The target is a DUF2283 domain-containing protein from Thermoprotei, or possibly one domain of it.

Target sequence: MSDQENKKFNIYDLNNLWIEYDKQNDSLYIYFAPENVEAEESFLIGDDVIVAVKDDSLISITIMNFSKRIGVELC

Starting nanobody, numbered sequentially along the chain: QVQLVEYGGGSVQAGGYLRLSCVASGSTSNIVSMGWYRQAPGKERELVASITINDSTEYADSVKGRFTISRDNAKNTVYLQMNSLKPEDTAVYYCAALVLRRGLVYYWGQGTQVTVSS

Every structure and outcome here comes from computation, and no affinity has been measured.

## Candidate 1: I53F/N54V/R102F

In the binder's CDR2, I53 and N54 rest against target L44, and N54 hydrogen-bonds to its backbone. R102, in CDR3, lies against target W18, Y31 and E35 and bonds to the backbone of A33.

The triple substitution is predicted to impair binding, so the starting design remains the incumbent. The model cannot place the candidate reliably. Losing two polar side chains may matter, but the three effects cannot be separated.

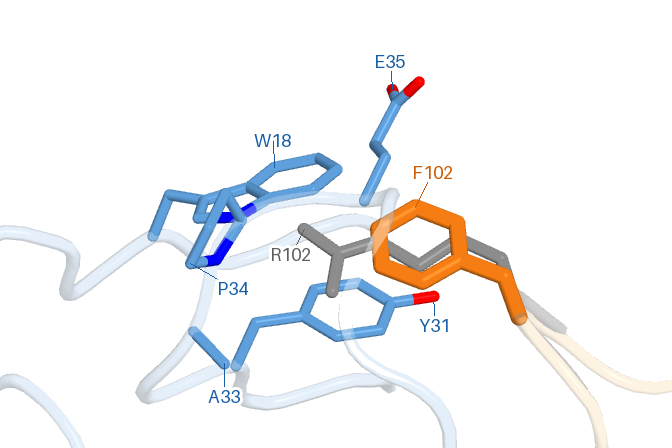
R102F near target W18, Y31 and E35, with the old side chain in gray, the new one in orange and target residues in blue. The close-ups each come from a single predicted structure, whose polar contacts are dashed; the discussion ignores those that don't recur across predictions.

## Candidate 2: R102V

This time binder R102 changes alone, exchanging its long reach toward target W18, Y31, A33 and E35 for a short, branched side chain.

The substitution is predicted to be neutral and is not kept. Valine only grazes target Y31 and E35, which suggests that arginine's side-chain contacts contribute little in the starting design.

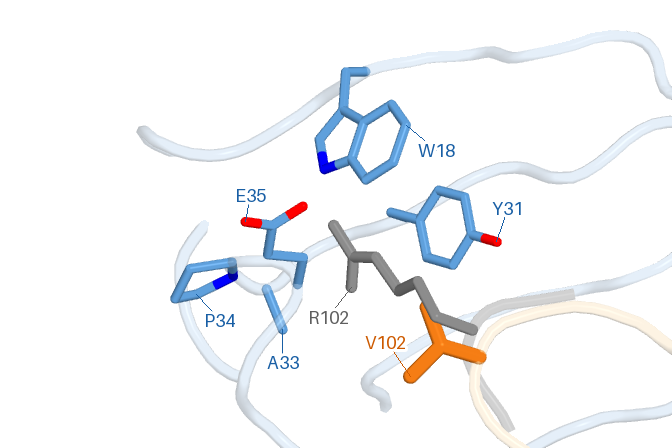
R102V with target W18, Y31, A33 and E35.

## Candidate 3: T52S/L100V/Y106S

Three binder side chains shrink. T52 in CDR2 contacts target L44, while in CDR3, L100 contacts target I50 and Y106 brushes target N25.

By the model, this candidate is less likely to bind, and it is dropped. No dependable bound structure emerges. Trimming the residues that meet target L44 and I50 may leave that hydrophobic patch poorly covered, though no substitution is tested alone.

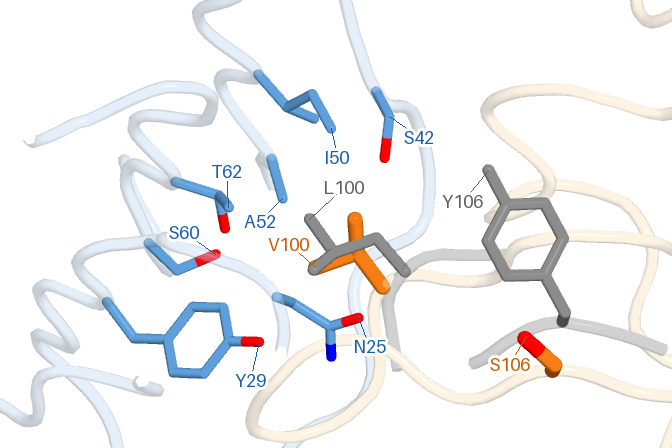
L100V and Y106S with target N25, Y29, I50 and T62.

## Candidate 4: G103I

Binder G103, in CDR3, has no side chain and makes only marginal contact with target Y29 and Y31.

Isoleucine is predicted to improve binding, and this candidate becomes the incumbent. I103 lies against target Y29, and the neighboring binder R102 gains a backbone hydrogen bond to target Y31. The likely benefit is twofold: a hydrophobic side chain covers an aromatic ring, and a β-branched residue favors an extended backbone where glycine was flexible.

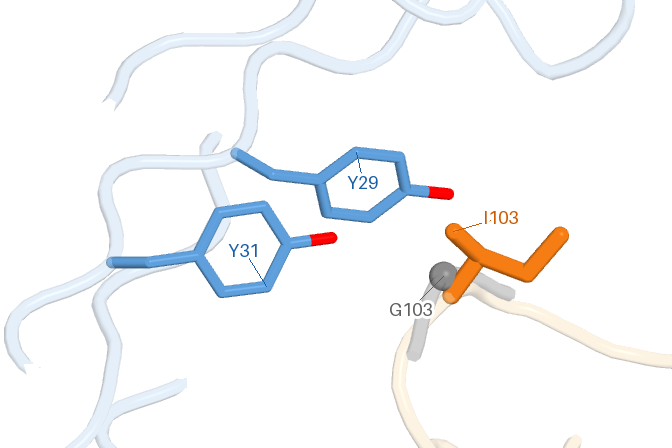
G103I beside target Y29 and Y31.

## Candidate 5: L104R

Binder L104, next along CDR3, makes backbone hydrogen bonds to target N25 and Y29 and nestles against N25, Y29 and M64.

Arginine is predicted to be strongly deleterious, and leucine stays. The model finds no convincing placement for the candidate. A long, charged side chain probably fits poorly against tyrosine and methionine, and any displacement could also cost the backbone bonds.

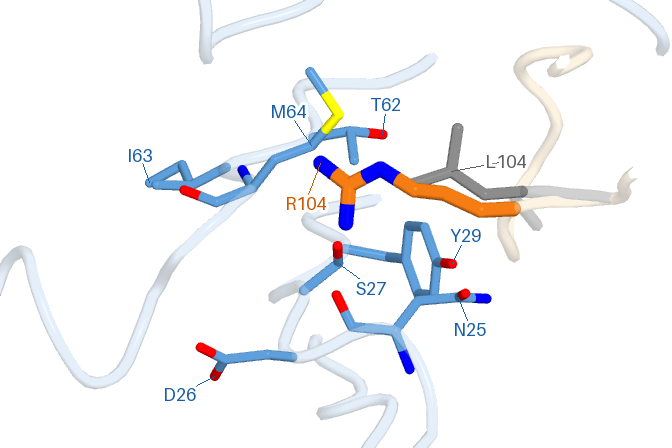
L104R laid onto the earlier design's pose, with target N25, Y29, T62 and M64.

## Candidate 6: I53Y

Binder I53, which leans on target L44 from CDR2, is replaced by a larger aromatic residue.

The model makes this candidate less likely to bind than the incumbent, which stands. Tyrosine keeps only a glancing contact with target L44. A compact aliphatic side chain seems to meet that leucine better than a long, rigid ring can.

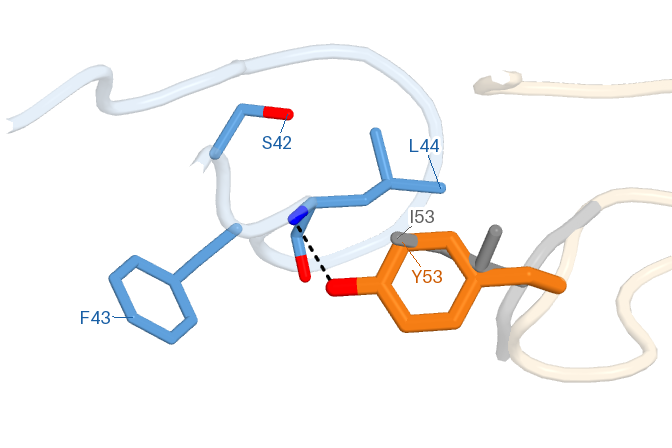
I53Y with target S42, F43 and L44.

## Candidate 7: N30I/R102T

Binder N30, in CDR1, hydrogen-bonds to target S42 and the backbone of A39. Binder R102 contacts target W18, Y31 and E35, with a backbone bond to Y31.

Together the substitutions are predicted to impair binding, and neither is retained. I30 lies along target A39, E40 and E41 without asparagine's hydrogen bonds. T102 keeps the contact and bond with target Y31 and bonds to the backbone of E35, while binder L100 gains contact with target Y29. Since valine was tolerated at 102 in the starting design, suspicion falls on the hydrophobic residue at 30, although it is not isolated.

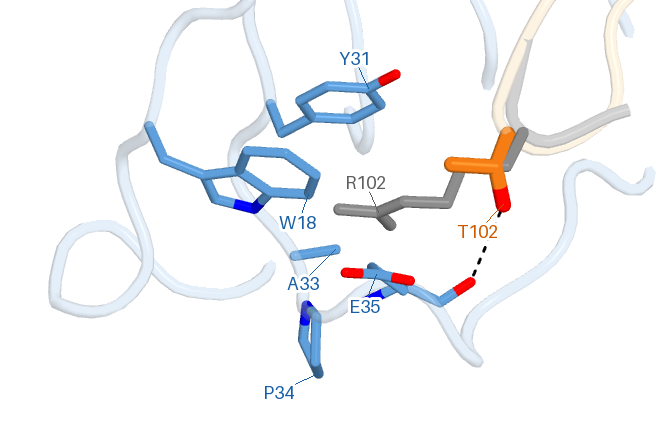
R102T with target W18, Y31 and E35.

## Candidate 8: L104E

An acidic residue replaces binder L104, which sits against target N25, Y29 and M64 and bonds to the first two through its backbone.

This candidate is much less likely to bind, by the model, and is discarded. Its position on the target is unresolved. With both charges now disfavored, the site probably needs a nonpolar side chain that fits it.

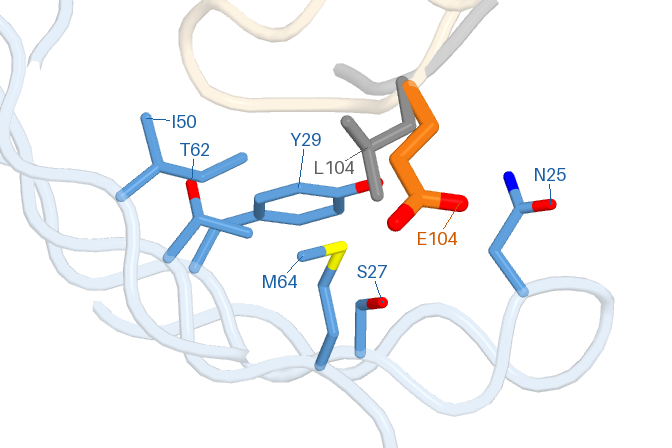
L104E laid onto the earlier design's pose, with target N25, Y29, T62 and M64.

## Candidate 9: N54W

Binder N54 touches target L44 and hydrogen-bonds to the backbone of both L44 and G46.

The predicted effect of tryptophan is neutral, and the incumbent is unchanged. W54 spreads over target S42, F43, L44 and I50 and bonds to the backbone of S42. Meanwhile binder N30 loses its bond to target S42, and binder T52 and I53 lose contact with target L44. The large ring appears to gain about as much as it costs its neighbors.

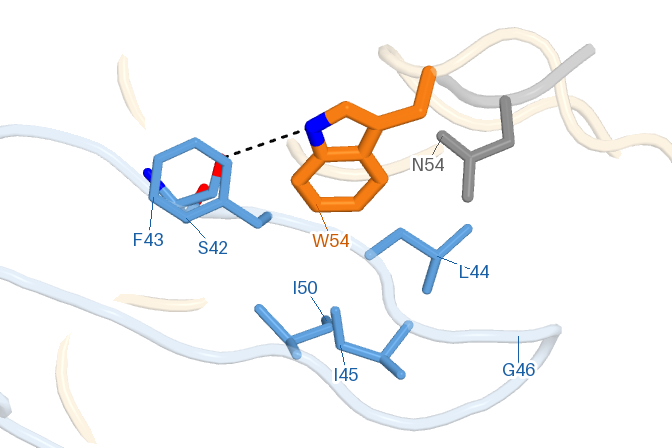
N54W with target S42, F43, L44 and I50.

## Candidate 10: N54I/R102I

Isoleucine replaces two polar binder residues: N54, which bonds to the target backbone at L44 and G46, and R102, which lies against target W18, Y31 and E35.

The pair is predicted to be deleterious and is set aside. I54 still touches target L44 but makes neither hydrogen bond, and I102 keeps only the backbone bond to target Y31. Either loss could contribute. Unlike tryptophan, isoleucine at 54 adds no contacts to offset the missing bonds.

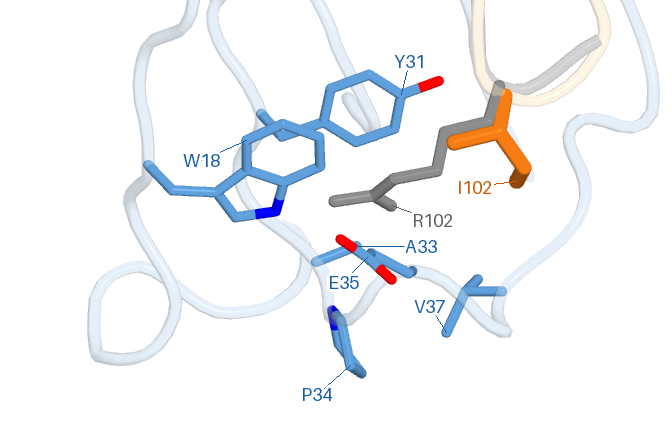
R102I with target W18, Y31 and E35.

## Candidate 11: I103P

Proline replaces binder I103, the CDR3 residue that covers target Y29.

The model predicts that this severely impairs binding, so isoleucine stays. No reliable complex is obtained. Proline restricts the backbone and lacks an amide hydrogen, so it may distort the stretch where binder R102 and L104 make their backbone bonds to the target.

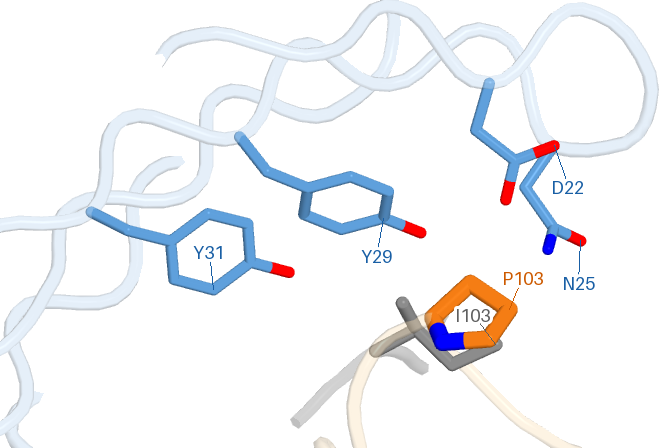
I103P with target D22, N25, Y29 and Y31.

## Candidate 12: N30L/N54Q/R102Y

Binder N30 hydrogen-bonds to target A39 and S42, and binder N54 to target L44 and G46. Binder R102 rests against target W18, Y31 and E35.

This combination is less likely to bind, according to the model, and goes no further. Y102 preserves arginine's contacts, and Q54 keeps its contact and bond with target L44 but not the bond to G46. L30 lies along target A39, E40 and E41 with no hydrogen bonds. As in candidate 7, a hydrophobic residue on this acidic stretch is a plausible but unproven cause.

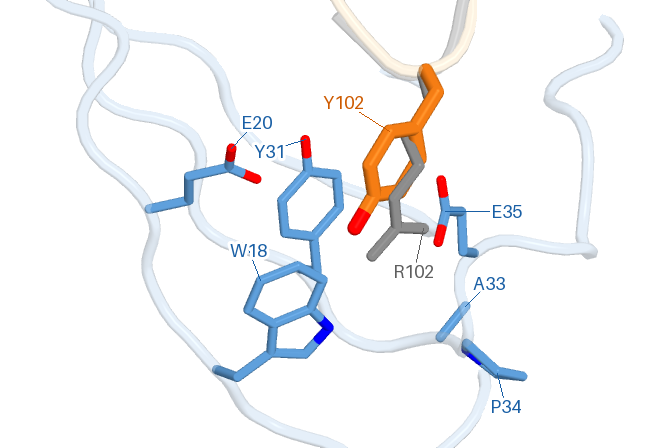
R102Y with target W18, E20, Y31 and E35.

## Candidate 13: T52S/L98R

Binder T52 contacts target L44, and binder L98, in CDR3, lies just within reach of target M64.

The two substitutions are predicted to be highly deleterious, and the incumbent holds. The model gives no trustworthy binding mode. Serine lacks threonine's methyl group, and arginine brings charge near a methionine. Either might be responsible, and T52S has appeared only alongside other changes.

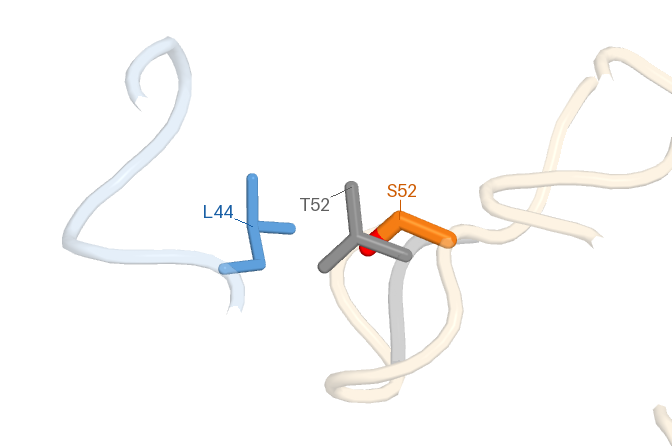
T52S beside target L44.

## Candidate 14: N54M/R102H/L104Q

Three hydrogen-bonding binder residues change. N54 bonds to target L44 and G46, R102 to target Y31, and L104 to target N25 and Y29, while also touching M64.

By the model, binding becomes far less likely, and the candidate is rejected. It cannot be positioned with confidence. L104Q is the leading suspect, because polar side chains at 104 were strongly disfavored on their own, but the other two substitutions may contribute.

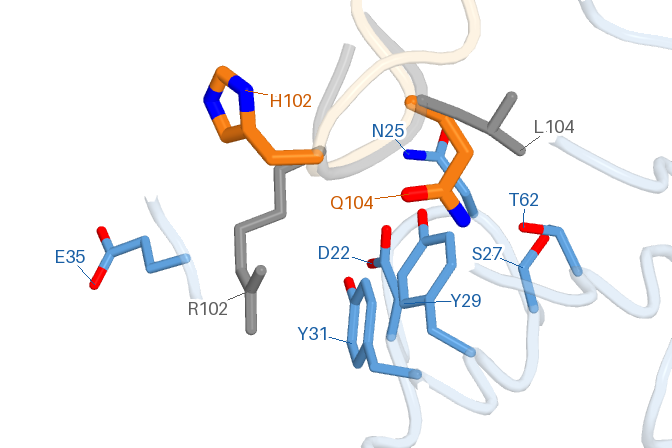
R102H and L104Q laid onto the earlier design's pose, with target N25, Y29, Y31 and E35.

## Candidate 15: V32I/I53V

Binder V32, in CDR1, touches target L44 and I50 and gains one carbon. Binder I53, which also touches target L44, loses one.

The exchange is predicted to be beneficial, making this the new incumbent. I32 and V53 keep the same target partners, and binder R102 gains a salt bridge with target E20. Redistributing aliphatic bulk may seat the binder more snugly around target L44. The contacts do not show which substitution matters, or why the salt bridge appears.

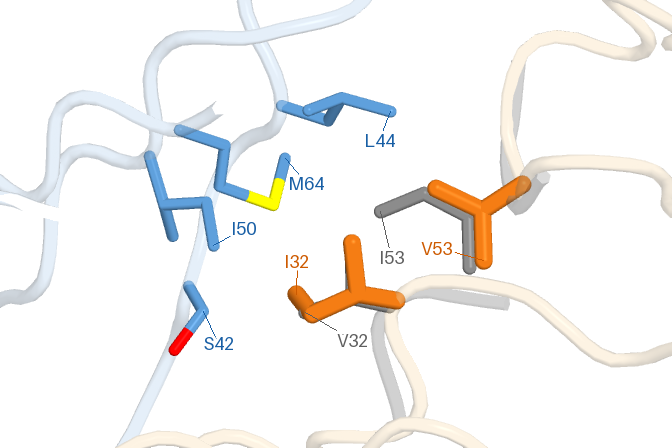
V32I and I53V with target S42, L44, I50 and M64.

## Candidate 16: T28I/V53S/N54S

Binder T28, in CDR1, has no consistent target contact. Binder V53 and N54 both meet target L44, and N54 bonds to the backbone of L44 and G46.

These changes are predicted to impair binding and are not carried forward. I28 likewise makes no lasting contact. S53 only skims target L44, and S54 only skims L44, G46 and D47. The serines are probably too short to maintain the CDR2 packing and hydrogen bonds.

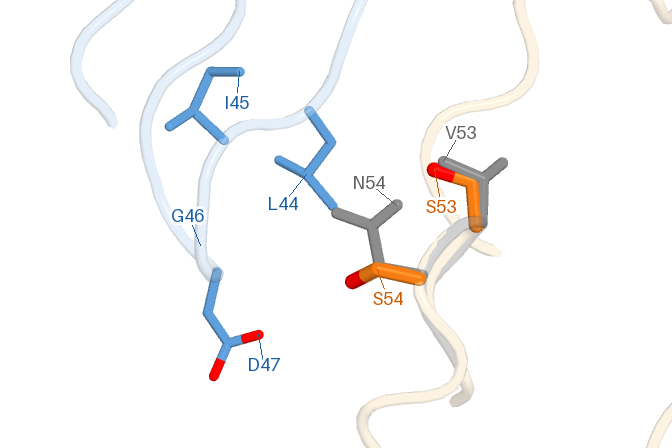
V53S and N54S with target L44, G46 and D47.

## Candidate 17: T57I/E58D/L100Q

Binder T57 and E58, in CDR2, make no persistent contact with the target. Binder L100 rests on target I50.

The model rates this candidate more likely to bind, and it takes over as the incumbent. Q100 keeps the contact with target I50, adds one with S42 and hydrogen-bonds to T62. In CDR1, binder S29 gains a backbone-to-backbone bond with target S42, and binder N30 settles against target E41 and S42. Glutamine plausibly suits a site where a hydrophobic residue lies among hydroxyl groups. I57 and D58 remain out of steady contact, but indirect effects from them cannot be excluded.

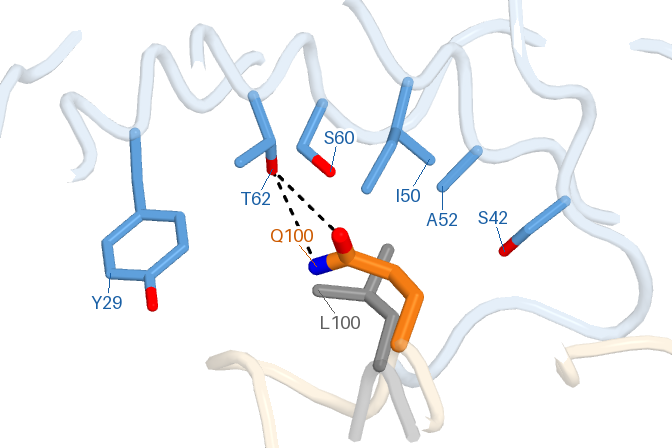
L100Q with target S42, I50 and T62.

## Candidate 18: N54S/S56L/L104I

In CDR2, binder N54 bonds to the target backbone at L44 and G46, and binder S56 bonds to target D47. Binder L104 contacts target Y29, T62 and M64, with backbone bonds to N25 and Y29.

A large impairment of binding is predicted, so the incumbent is retained. The model settles on no credible arrangement. Leucine at 56 cannot reproduce serine's side-chain hydrogen bonding, serine at 54 has less reach, and isoleucine at 104 branches closer to the backbone. Their separate effects are unknown.

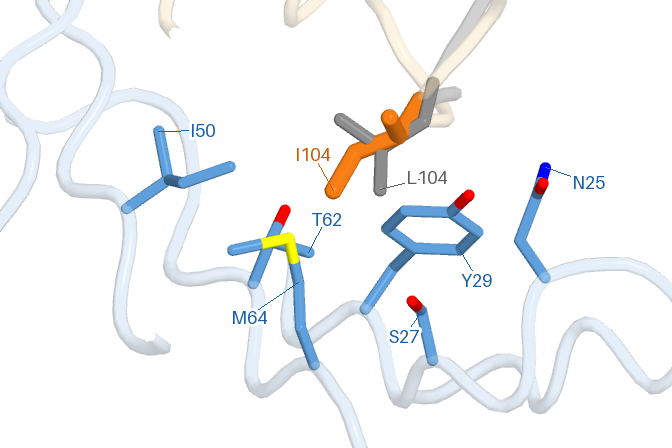
L104I laid onto the earlier design's pose, with target N25, Y29, T62 and M64.

## Candidate 19: S29N/T52I/I103V

Binder S29 touches target E41 and pairs its backbone with that of target S42. Binder T52 contacts target L44, and binder I103 covers target Y29.

This candidate is far less likely to bind, by the model, and is not adopted. I52 and V103 keep their partners, and binder R102 regains contact with target W18. However, binder N29 has no stable contact, binder N30 loses its packing against target E41 and S42, and binder I32 leaves target L44. CDR1 appears to pull away, possibly because of S29N, though the bulkier I52 could also shift it.

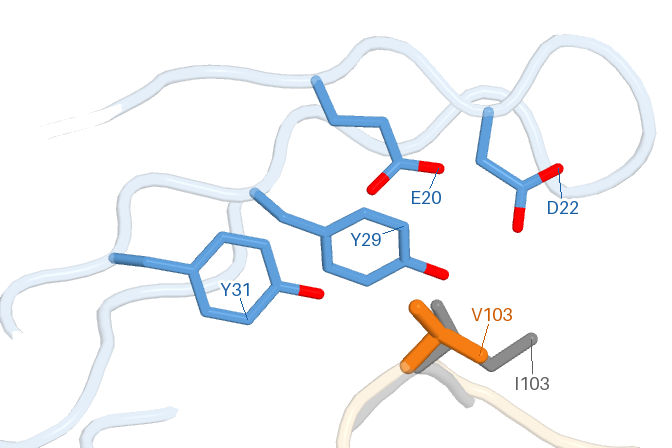
I103V with target E20, D22, Y29 and Y31.

## The final design

The best design is candidate 17, which carries V32I/I53V/T57I/E58D/L100Q/G103I. It is predicted to be far more likely to bind than the starting nanobody, although confidence in its interface is only moderate.

Final sequence: QVQLVEYGGGSVQAGGYLRLSCVASGSTSNIISMGWYRQAPGKERELVASITVNDSIDYADSVKGRFTISRDNAKNTVYLQMNSLKPEDTAVYYCAALVQRRILVYYWGQGTQVTVSS

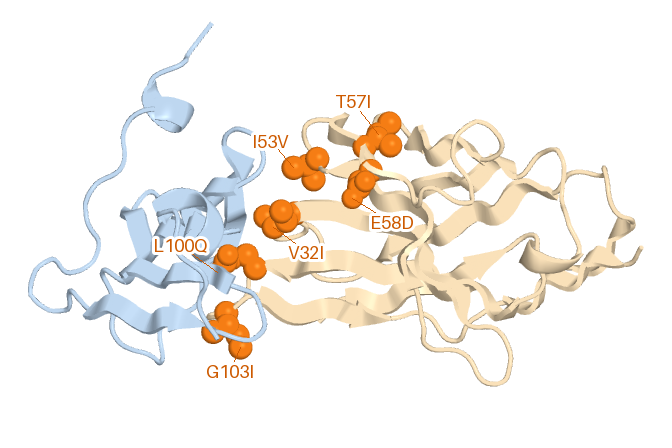
The final complex, with the target in pale blue, the binder in pale orange and side chains that differ from the start as orange spheres.

## What the predictions favor against this target

The predictions favor a CDR3 whose backbone hydrogen-bonds to target N25, Y29 and Y31, with isoleucine at binder 103 covering target Y29 and leucine at 104 against target Y29, T62 and M64. Proline at 103 and charge at 104 are strongly disfavored, and no candidate that replaces L104 holds up. Binder 102 seems more tolerant, although in the final design R102 and R101 form salt bridges with target E20 and E38, respectively.

Target L44 and I50 are best met by compact side chains, here binder I32, T52 and V53. Tyrosine at 53 is disfavored, as are the combinations with serine at 52 or 53. Beside this patch, the favored design has glutamine at binder 100, which touches target I50 while hydrogen-bonding to T62.

Along the target's stretch from E41 to D47, the model favors small polar partners: binder S29 and N30 at target E41 and S42, binder N54 at the backbone of target L44 and G46, and binder S56 at target D47. This evidence comes mostly from combined substitutions, but it argues against giving up these hydrogen bonds for hydrophobic contact. Even tryptophan at 54, with its broad new contacts, only breaks even.